The target is a PE domain-containing protein from Mycobacteriaceae.

Target sequence: MSADGYVSQIERVLSSAVSIFPDPSNSVEWVGFARPTIEAGPGGGGRLAEALDQSHAEYARMTAEAEVVHAAIRDAAQSAADSARQAAQDMSGIRDAAHSQGSAIMPSEDLANAEPHDLKLLVETMDSKLEAAQNVIASTRDQFEQAAARLRARL

Starting binder: MKSKKKSKKKYKNRILKKFIKRKIKQRPKQIIDLFEQAVEDLLNDVKEVLGKDVSDEDALILLQLLLILEQSMKKIQELKKELEEEEEEEEEEE

Predicted complex (target, then binder):
């Protein structure tokens, strides 16, 4: 009769944590969204040209405002996606390290027969991995808050 | 001859189980709640911008972001349910 796999439970939590980050890999259009093109209008003199110049100035102003909104939307979306991708990669690395280091410390995962020193080392090592996971989540949260702030600045 | 080892093994298992339970439960839930808040805040901001007069290209970007944020919320809620179910089952052993 052996104890449940302590390392296996931690690996399961870490594996689930990999999936909580948004995954844009199902959208090939995510990377490389086209930037809106602003076309310059012709210039000239005369009464008709003056009316066209006023219309072009209003259009340019509206186009510039739209470009600021477009940039904020693209920047927020790309920043969130990039940070989520990095977080999933970092979390997968923490999971893999927990597996390999846990196996090195206690190959059988027999906690009931473990020496107290080995058990303490195992718990401390796994606690370090959970702390690293916490840091990945906190960093990703900060990036999402920054993305949200960029969107809100344009509302 | 072996009965003393059975009693010490069962006692060690009980202590180890409580120790593991304490370490697993206290950190992940708080951290996951904080991340859920950030995902929800960004999701709400995306929905608010979608309610504005935005171009078709921007709407597509925002809808794609909305979809992956909603998938993330679903996974977060599934993870929280898994952690809560493990906590409730082990508390009833007392």
């Amino acid at each position: 009769m052996s104890a449940d796999g302590y390392v296996s439970q931690i690996e399961r939590v870490l594996s689930s944590a990999v999936s909580i980050f948004p995954d844009p890999s199902n959208s090939v259009e995510w990377v490389g969204f086209a930037r809106p093109t602003i076309e310059a209008g012709p210039g000239g003199g005369g009464r008709l040209a003056e009316a066209l110049d006023q219309s072009h100035a209003e259009y340019a102003r509206m186009t510039a405002e739209a470009e600021v909104v477009h940039a904020a939307i693209r920047d927020a979306a790309q920043s969130a996606a990039d940070s989520a991708r990095q977080a999933a990669q970092d979390m997968s690395g923490i999971r893999d390290a927990a597996h390999s280091q846990g196996s090195a410390i206690m190959p059988s995962e027999d906690l009931a027969n473990a020496e107290p020193h080995d058990l303490k080392l195992l718990v401390e090592t796994m606690d370090s991995k959970l702390e690293a996971a916490q840091n990945v989540i906190a960093s990703t949260r900060d990036q999402f808050e920054q993305a949200a702030a960029r969107l809100r600045a344009r509302l | 001859m072996k009965s003393k080892k059975k009693s010490k093994k069962k006692y060690k298992n009980r202590i180890l189980k409580k120790f593991i339970k304490r370490k697993i439960k206290q950190r992940p839930k708080q951290i996951i709640d904080l991340f859920e808040q950030a995902v929800e805040d960004l999701l709400n901001d995306v929905k608010e911008v979608l309610g504005k007069d935005v171009s078709d290209e921007d709407a597509l970007i925002l809808l794609q972001l909305l979809l992956i944020l909603e998938q993330s919320m679903k996974k977060i809620q599934e993870l929280k349910k898994e952690l809560e179910e493990e906590e409730e089952e082990e508390e009833e052993e007392e």

Every structure and binding outcome here was computed, and nothing was measured.

The first step changed the binder's isoleucine 20 to leucine and leucine 69 to lysine. Ile20 had rested against the target's Tyr6, while Leu69 grazed its Pro22 and Phe144. Upon these substitutions, the complex was predicted to form far less readily, and the binder could not be placed reliably. A charge beside nonpolar rings may have been costly, though either substitution could be responsible.

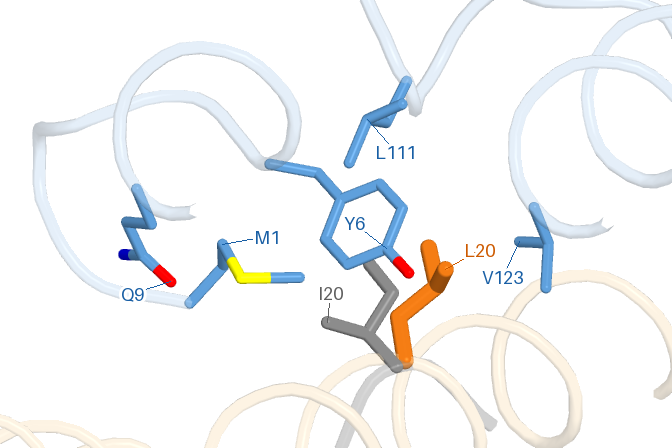
Isoleucine 20 to leucine near the target's Tyr6 and Gln9, with the old side chain gray, the new one orange and target residues blue. Here and below, any dashes link polar atoms that lie close in one sampled model; the description keeps to bonds found in a majority of the models.

Next, alanine 38, which lay against the target's Arg141, became serine. This variant was predicted to bind less strongly. Ser38 kept that contact, but the binder's Arg27 lost a hydrogen bond to the backbone of the target's Asp127. Serine favors helices less than alanine does, which may have unsettled the first helix.

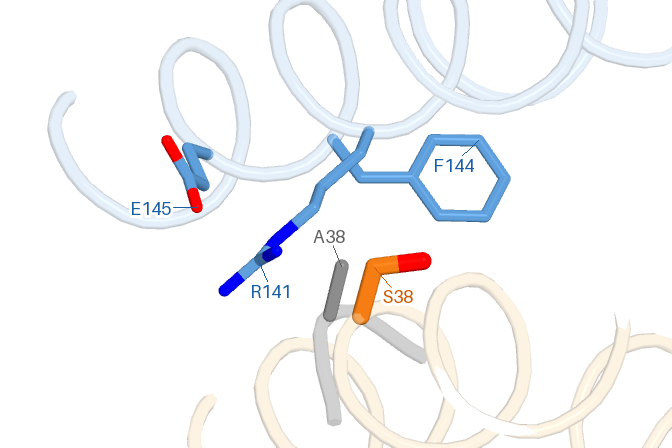
Alanine 38 to serine beside the target's Arg141, Phe144 and Glu145.

Leucine 60 to glycine removed a second-helix side chain with no lasting target contact. The predicted affinity roughly equaled that of the working design, still the starting sequence. Gly60 made no contact either, suggesting the position contributed little.

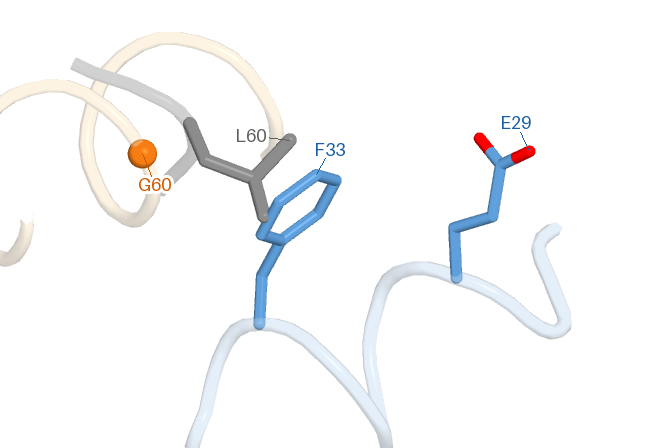
Leucine 60 to glycine near the target's Glu29 and Phe33.

The following step paired valine 49 to methionine with isoleucine 61 to threonine. The old residues had touched the target's Leu155 and Ile73, respectively. The prediction was a gain in affinity, and this became the working design. Met49 reached the target's Ile73, Leu151 and Arg154 as well as Leu155, while Thr61 kept Ile73 and added Trp30. Long, flexible methionine plausibly filled a greasy patch better, but neither substitution was tested alone.

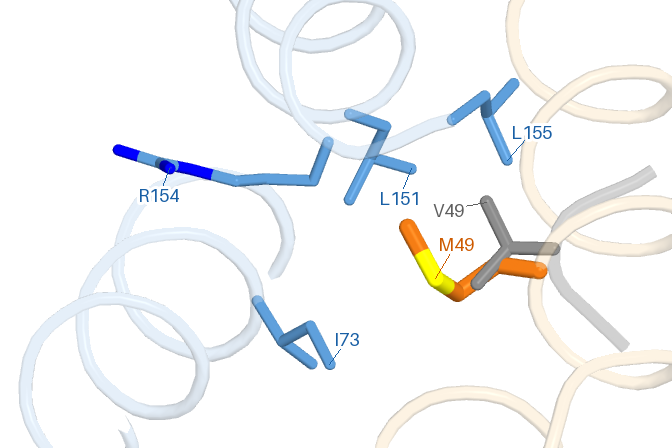
Valine 49 to methionine among the target's Ile73, Leu151, Arg154 and Leu155.

Leucine 42, nestled against the target's Phe144, Ala147 and Ala148, was then changed to arginine. Bearing this substitution, the binder was expected to bind far more weakly. No dependable arrangement emerged, probably because this nonpolar patch could not accommodate a large, charged group.

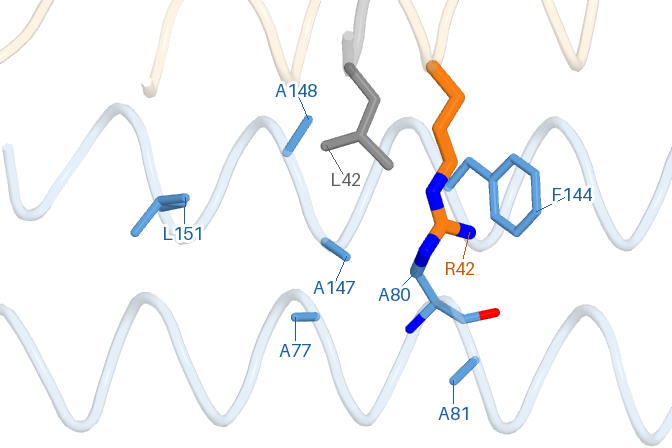
Leucine 42 to arginine by the target's Phe144, Ala147 and Ala148.

Isoleucine 31 to histidine came with leucine 62 to tryptophan. Ile31 had contacted the target's Gln134 and Ile137, and Leu62 its Ile73. The modelled complex formed much less readily, with no trustworthy binding geometry. Histidine's polarity or tryptophan's bulk could each have disrupted these aliphatic contacts.

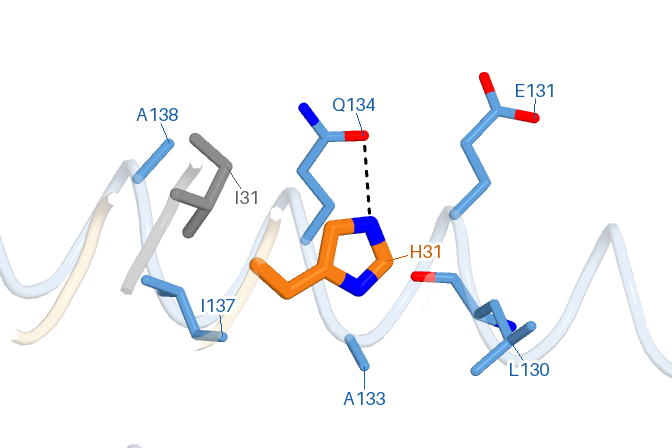
Isoleucine 31 to histidine near the target's Gln134 and Ile137.

Then came phenylalanine 35 to tyrosine with leucine 69 to isoleucine. Phe35 had sat among the target's Ile20, Phe21, Ile137, Thr140, Arg141 and Phe144, and Leu69 also touched Phe144. The variant was expected to bind far less strongly. Tyr35 lost Thr140 and Arg141, and Ile69 fell out of contact. The added hydroxyl, the altered branching, or both may have spoiled a close fit.

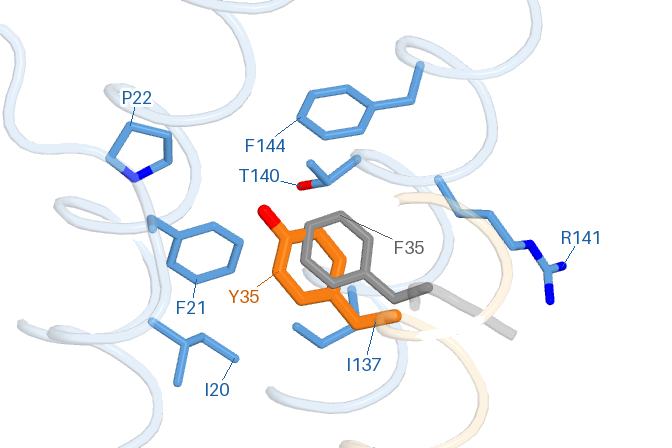
Phenylalanine 35 to tyrosine amid the target's Ile20, Phe21, Ile137 and Phe144.

Another step combined leucine 42 to valine with leucine 60 to isoleucine. Only Leu42 had steady contacts, with the target's Phe144, Ala147 and Ala148. The computed affinity trailed far behind the working design's, and the binder's placement was uncertain. Since position 60 had tolerated glycine, the shorter valine was the likelier cause, suggesting that shape mattered at 42 as well as hydrophobicity.

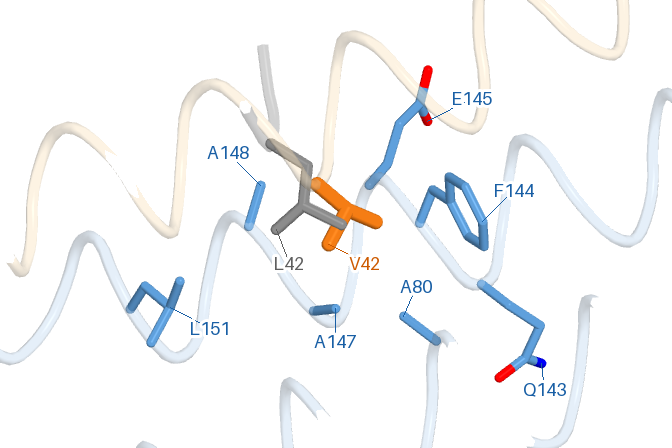
Leucine 42 to valine by the target's Phe144 and Ala148, with the variant overlaid on the earlier design's pose.

Glutamate 82, hydrogen-bonded to the target's Ser16, was replaced with serine. The prediction showed essentially no change in affinity, and the working design stayed. Ser82 made no steady contact, so this bond, perhaps easily replaced by water, seemed dispensable.

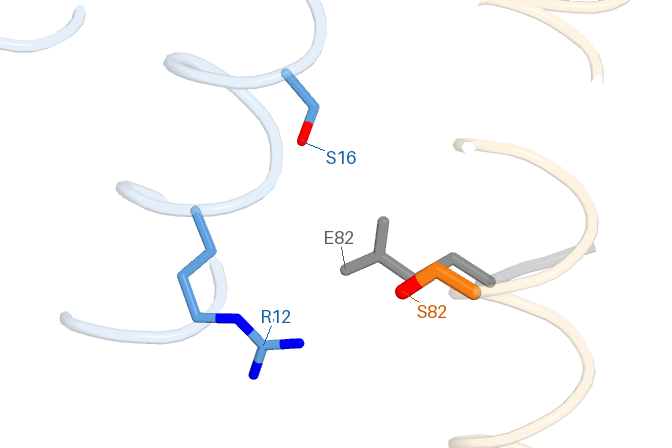
Glutamate 82 to serine near the target's Arg12 and Ser16.

Alanine 38 to asparagine revisited the spot against the target's Arg141. With it, the binder was predicted to bind less strongly. Asn38 kept the contact and even added a hydrogen bond to Arg141. As with serine, poorer helix propensity or the cost of stripping water from a polar group may have outweighed any benefit.

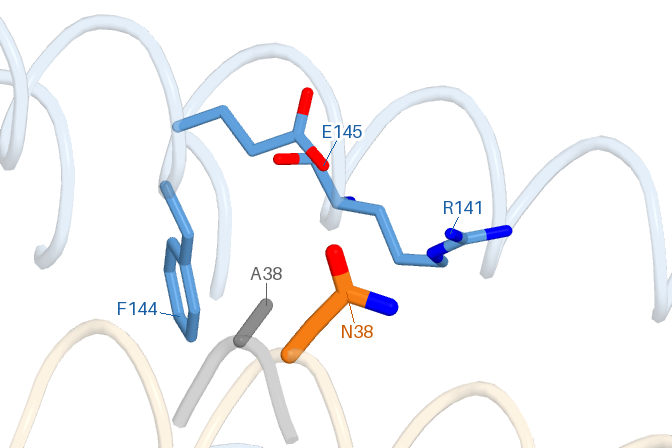
Alanine 38 to asparagine beside the target's Arg141 and Glu145.

Valine 46 to arginine was tried with threonine 61 to isoleucine. Val46 had only brushed the target's Leu151, while Thr61 met its Trp30 and Ile73. The complex was predicted to form far less readily, and no reliable binding mode was found. The starting binder had accommodated Ile61, so suspicion fell mainly on the charge introduced near Leu151.

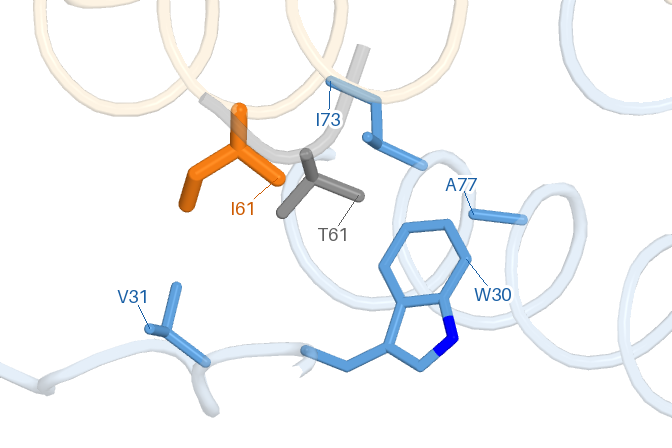
Threonine 61 to isoleucine near the target's Trp30 and Ile73, with the variant overlaid on the earlier design's pose.

The next pair was glutamate 57 to arginine and isoleucine 76 to proline. Glu57 had skimmed the target's Gly32, Phe33 and Ala34, and Ile76 leaned on its Ile20. This variant was predicted to bind much less strongly. Arg57 met the target's Phe33 and His70 and formed a salt bridge with Glu67, and Pro76 still touched Ile20. However, the binder's Phe35 lost the target's Thr140, Arg141 and Phe144. Proline may have distorted the second helix, though its effect was not isolated.

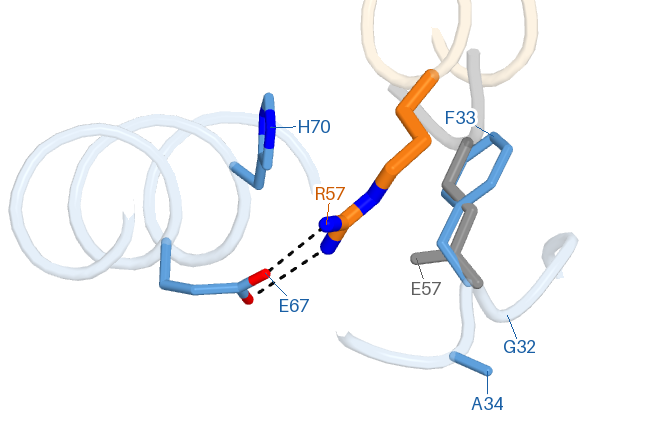
Glutamate 57 to arginine near the target's Phe33, Glu67 and His70.

Serine 72 to alanine altered a residue that touched the target's Pro22 and hydrogen-bonded to its Ile20 backbone. The expected affinity about matched that of the working design, which was retained. Ala72 lay against the target's Phe21 instead, and that nonpolar contact may have offset the missing bond.

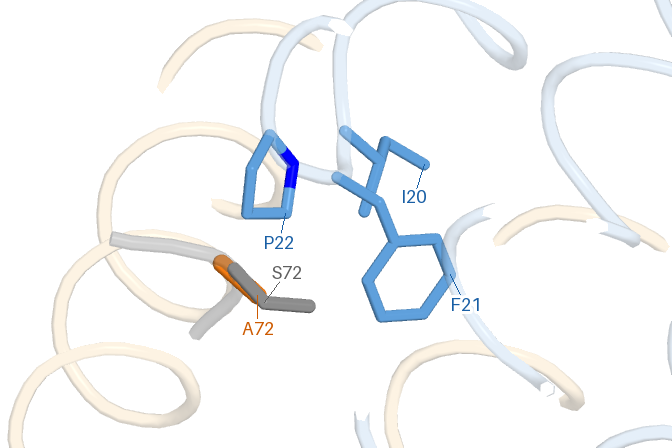
Serine 72 to alanine beside the target's Ile20, Phe21 and Pro22.

Phenylalanine 35 to arginine was combined with aspartate 45 to tryptophan. Phe35 had filled the site around the target's Phe21, Ile137 and Phe144, while Asp45 touched its Leu151 and formed a salt bridge with Arg152. The prediction was a large loss in affinity, without a credible docked structure. Putting a charge in the aromatic ring's place was a plausible cause, though the bulky tryptophan could have contributed.

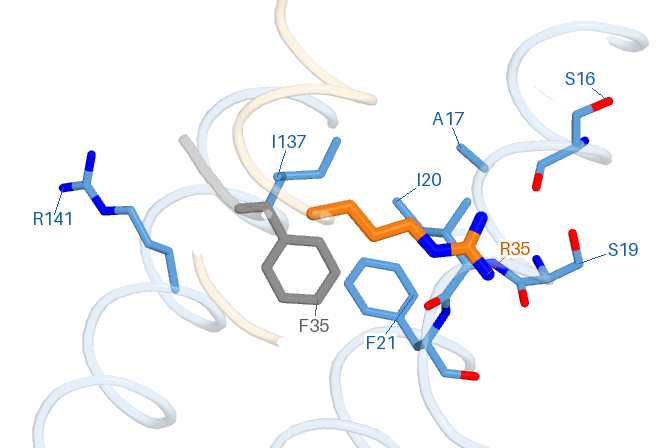
Phenylalanine 35 to arginine near the target's Ile20, Phe21 and Ile137, with the variant overlaid on the earlier design's pose.

Alanine 38 to lysine then accompanied lysine 75 to threonine. Ala38 had adjoined the target's Arg141, and Lys75 its Ser19 and Ile20. Bearing both, the binder was predicted to bind far more weakly. Those contacts survived, and Lys38 added a salt bridge to the target's Glu145, so the contacts did not explain the result well. It did fit position 38 disfavoring polar residues, although Thr75 might share the blame.

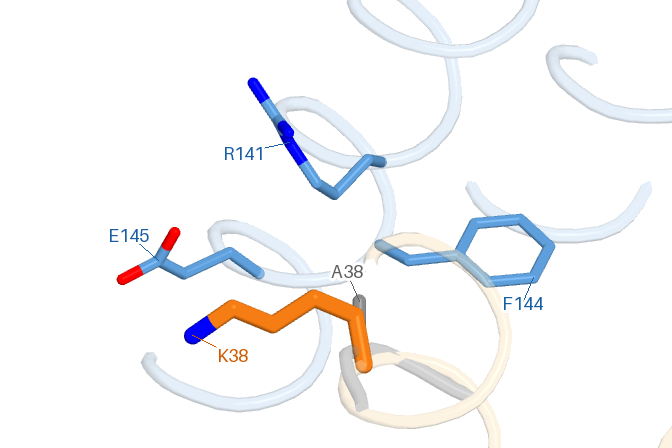
Alanine 38 to lysine by the target's Arg141 and Glu145.

Arginine 27 to phenylalanine replaced a residue with a salt bridge to the target's Asp127 and a hydrogen bond to its Gln134. Upon this substitution, the modelled complex formed more readily, and the variant became the working design. Phe27 settled among the target's Val13, Leu14, Leu130, Ala133 and Gln134, and the binder's Gln30 picked up a hydrogen bond to Gln134. Covering this largely nonpolar surface was apparently worth more than arginine's polar bonds.

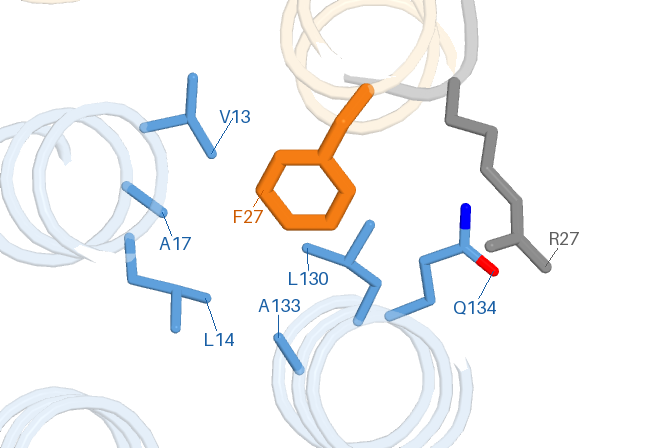
Arginine 27 to phenylalanine among the target's Val13, Leu14, Leu130 and Ala133, with the old binder overlaid on the new pose.

Leucine 34 to threonine came with glutamate 87 to lysine. Leu34 had touched the target's Gln134 and Ile137, whereas Glu87 had no steady partner. The variant was expected to bind about as strongly and was not carried forward. Thr34 met the target's Ile137, Ala138 and Arg141, apparently an even trade, and Lys87 stayed out of contact.

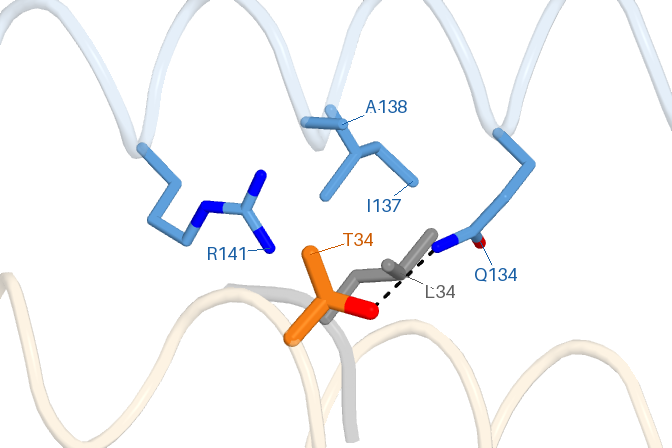
Leucine 34 to threonine near the target's Gln134, Ile137, Ala138 and Arg141.

Glutamine 30 to lysine was paired with aspartate 45 to alanine. Gln30 had hydrogen-bonded to the target's Gln134, and Asp45 had its salt bridge to the target's Arg152. The predicted affinity was about level with the working design's, so neither was adopted. Lys30 preserved the hydrogen bond, and Ala45 rested against the target's Ala148, Leu151 and Arg152, suggesting the salt bridge was not essential.

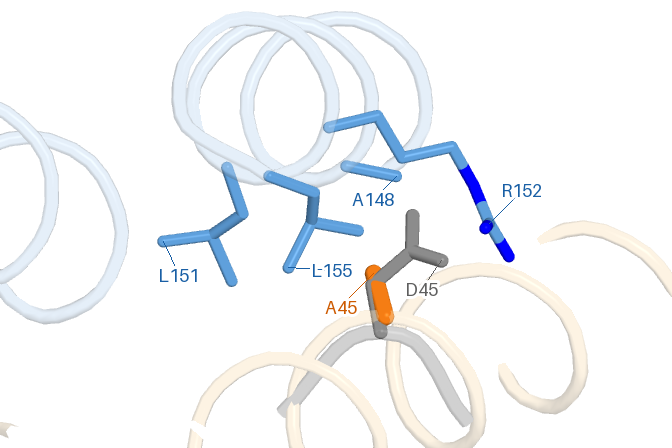
Aspartate 45 to alanine by the target's Ala148, Leu151 and Arg152.

The best design overall carried arginine 27 to phenylalanine, valine 49 to methionine and isoleucine 61 to threonine. It was predicted to bind far better than the starting binder, with a confidently modelled interface.

Final binder: MKSKKKSKKKYKNRILKKFIKRKIKQFPKQIIDLFEQAVEDLLNDVKEMLGKDVSDEDALTLLQLLLILEQSMKKIQELKKELEEEEEEEEEEE

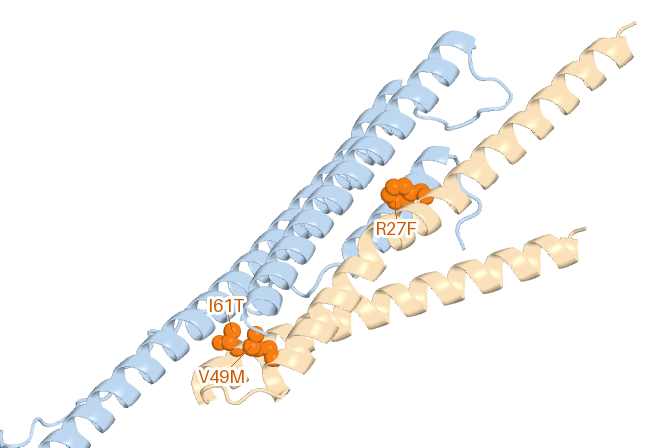
The final complex, with the target pale blue, the binder pale orange and side chains that differ from the start as orange spheres.

The predictions favor a well-fitted hydrophobic stripe along the binder's first helix. That means phenylalanine at 27 against the target's Val13, Leu14 and Leu130, and leucine at 42 against its Phe144, Ala147 and Ala148. On evidence from paired substitutions, they also favor isoleucine at 31, phenylalanine at 35, and methionine at 49 together with threonine at 61 around the target's Ile73. Alanine suited position 38 better than any polar residue tried, while binder positions 30, 34, 45, 60, 72, 82 and 87 tolerated change.

The predictions argue against charges in the nonpolar stripe and, less certainly, against extra bulk at 62, replacing Leu69, or proline in the second helix. New hydrogen bonds and salt bridges did not guarantee better predicted binding, and both improving steps extended nonpolar contact with the target.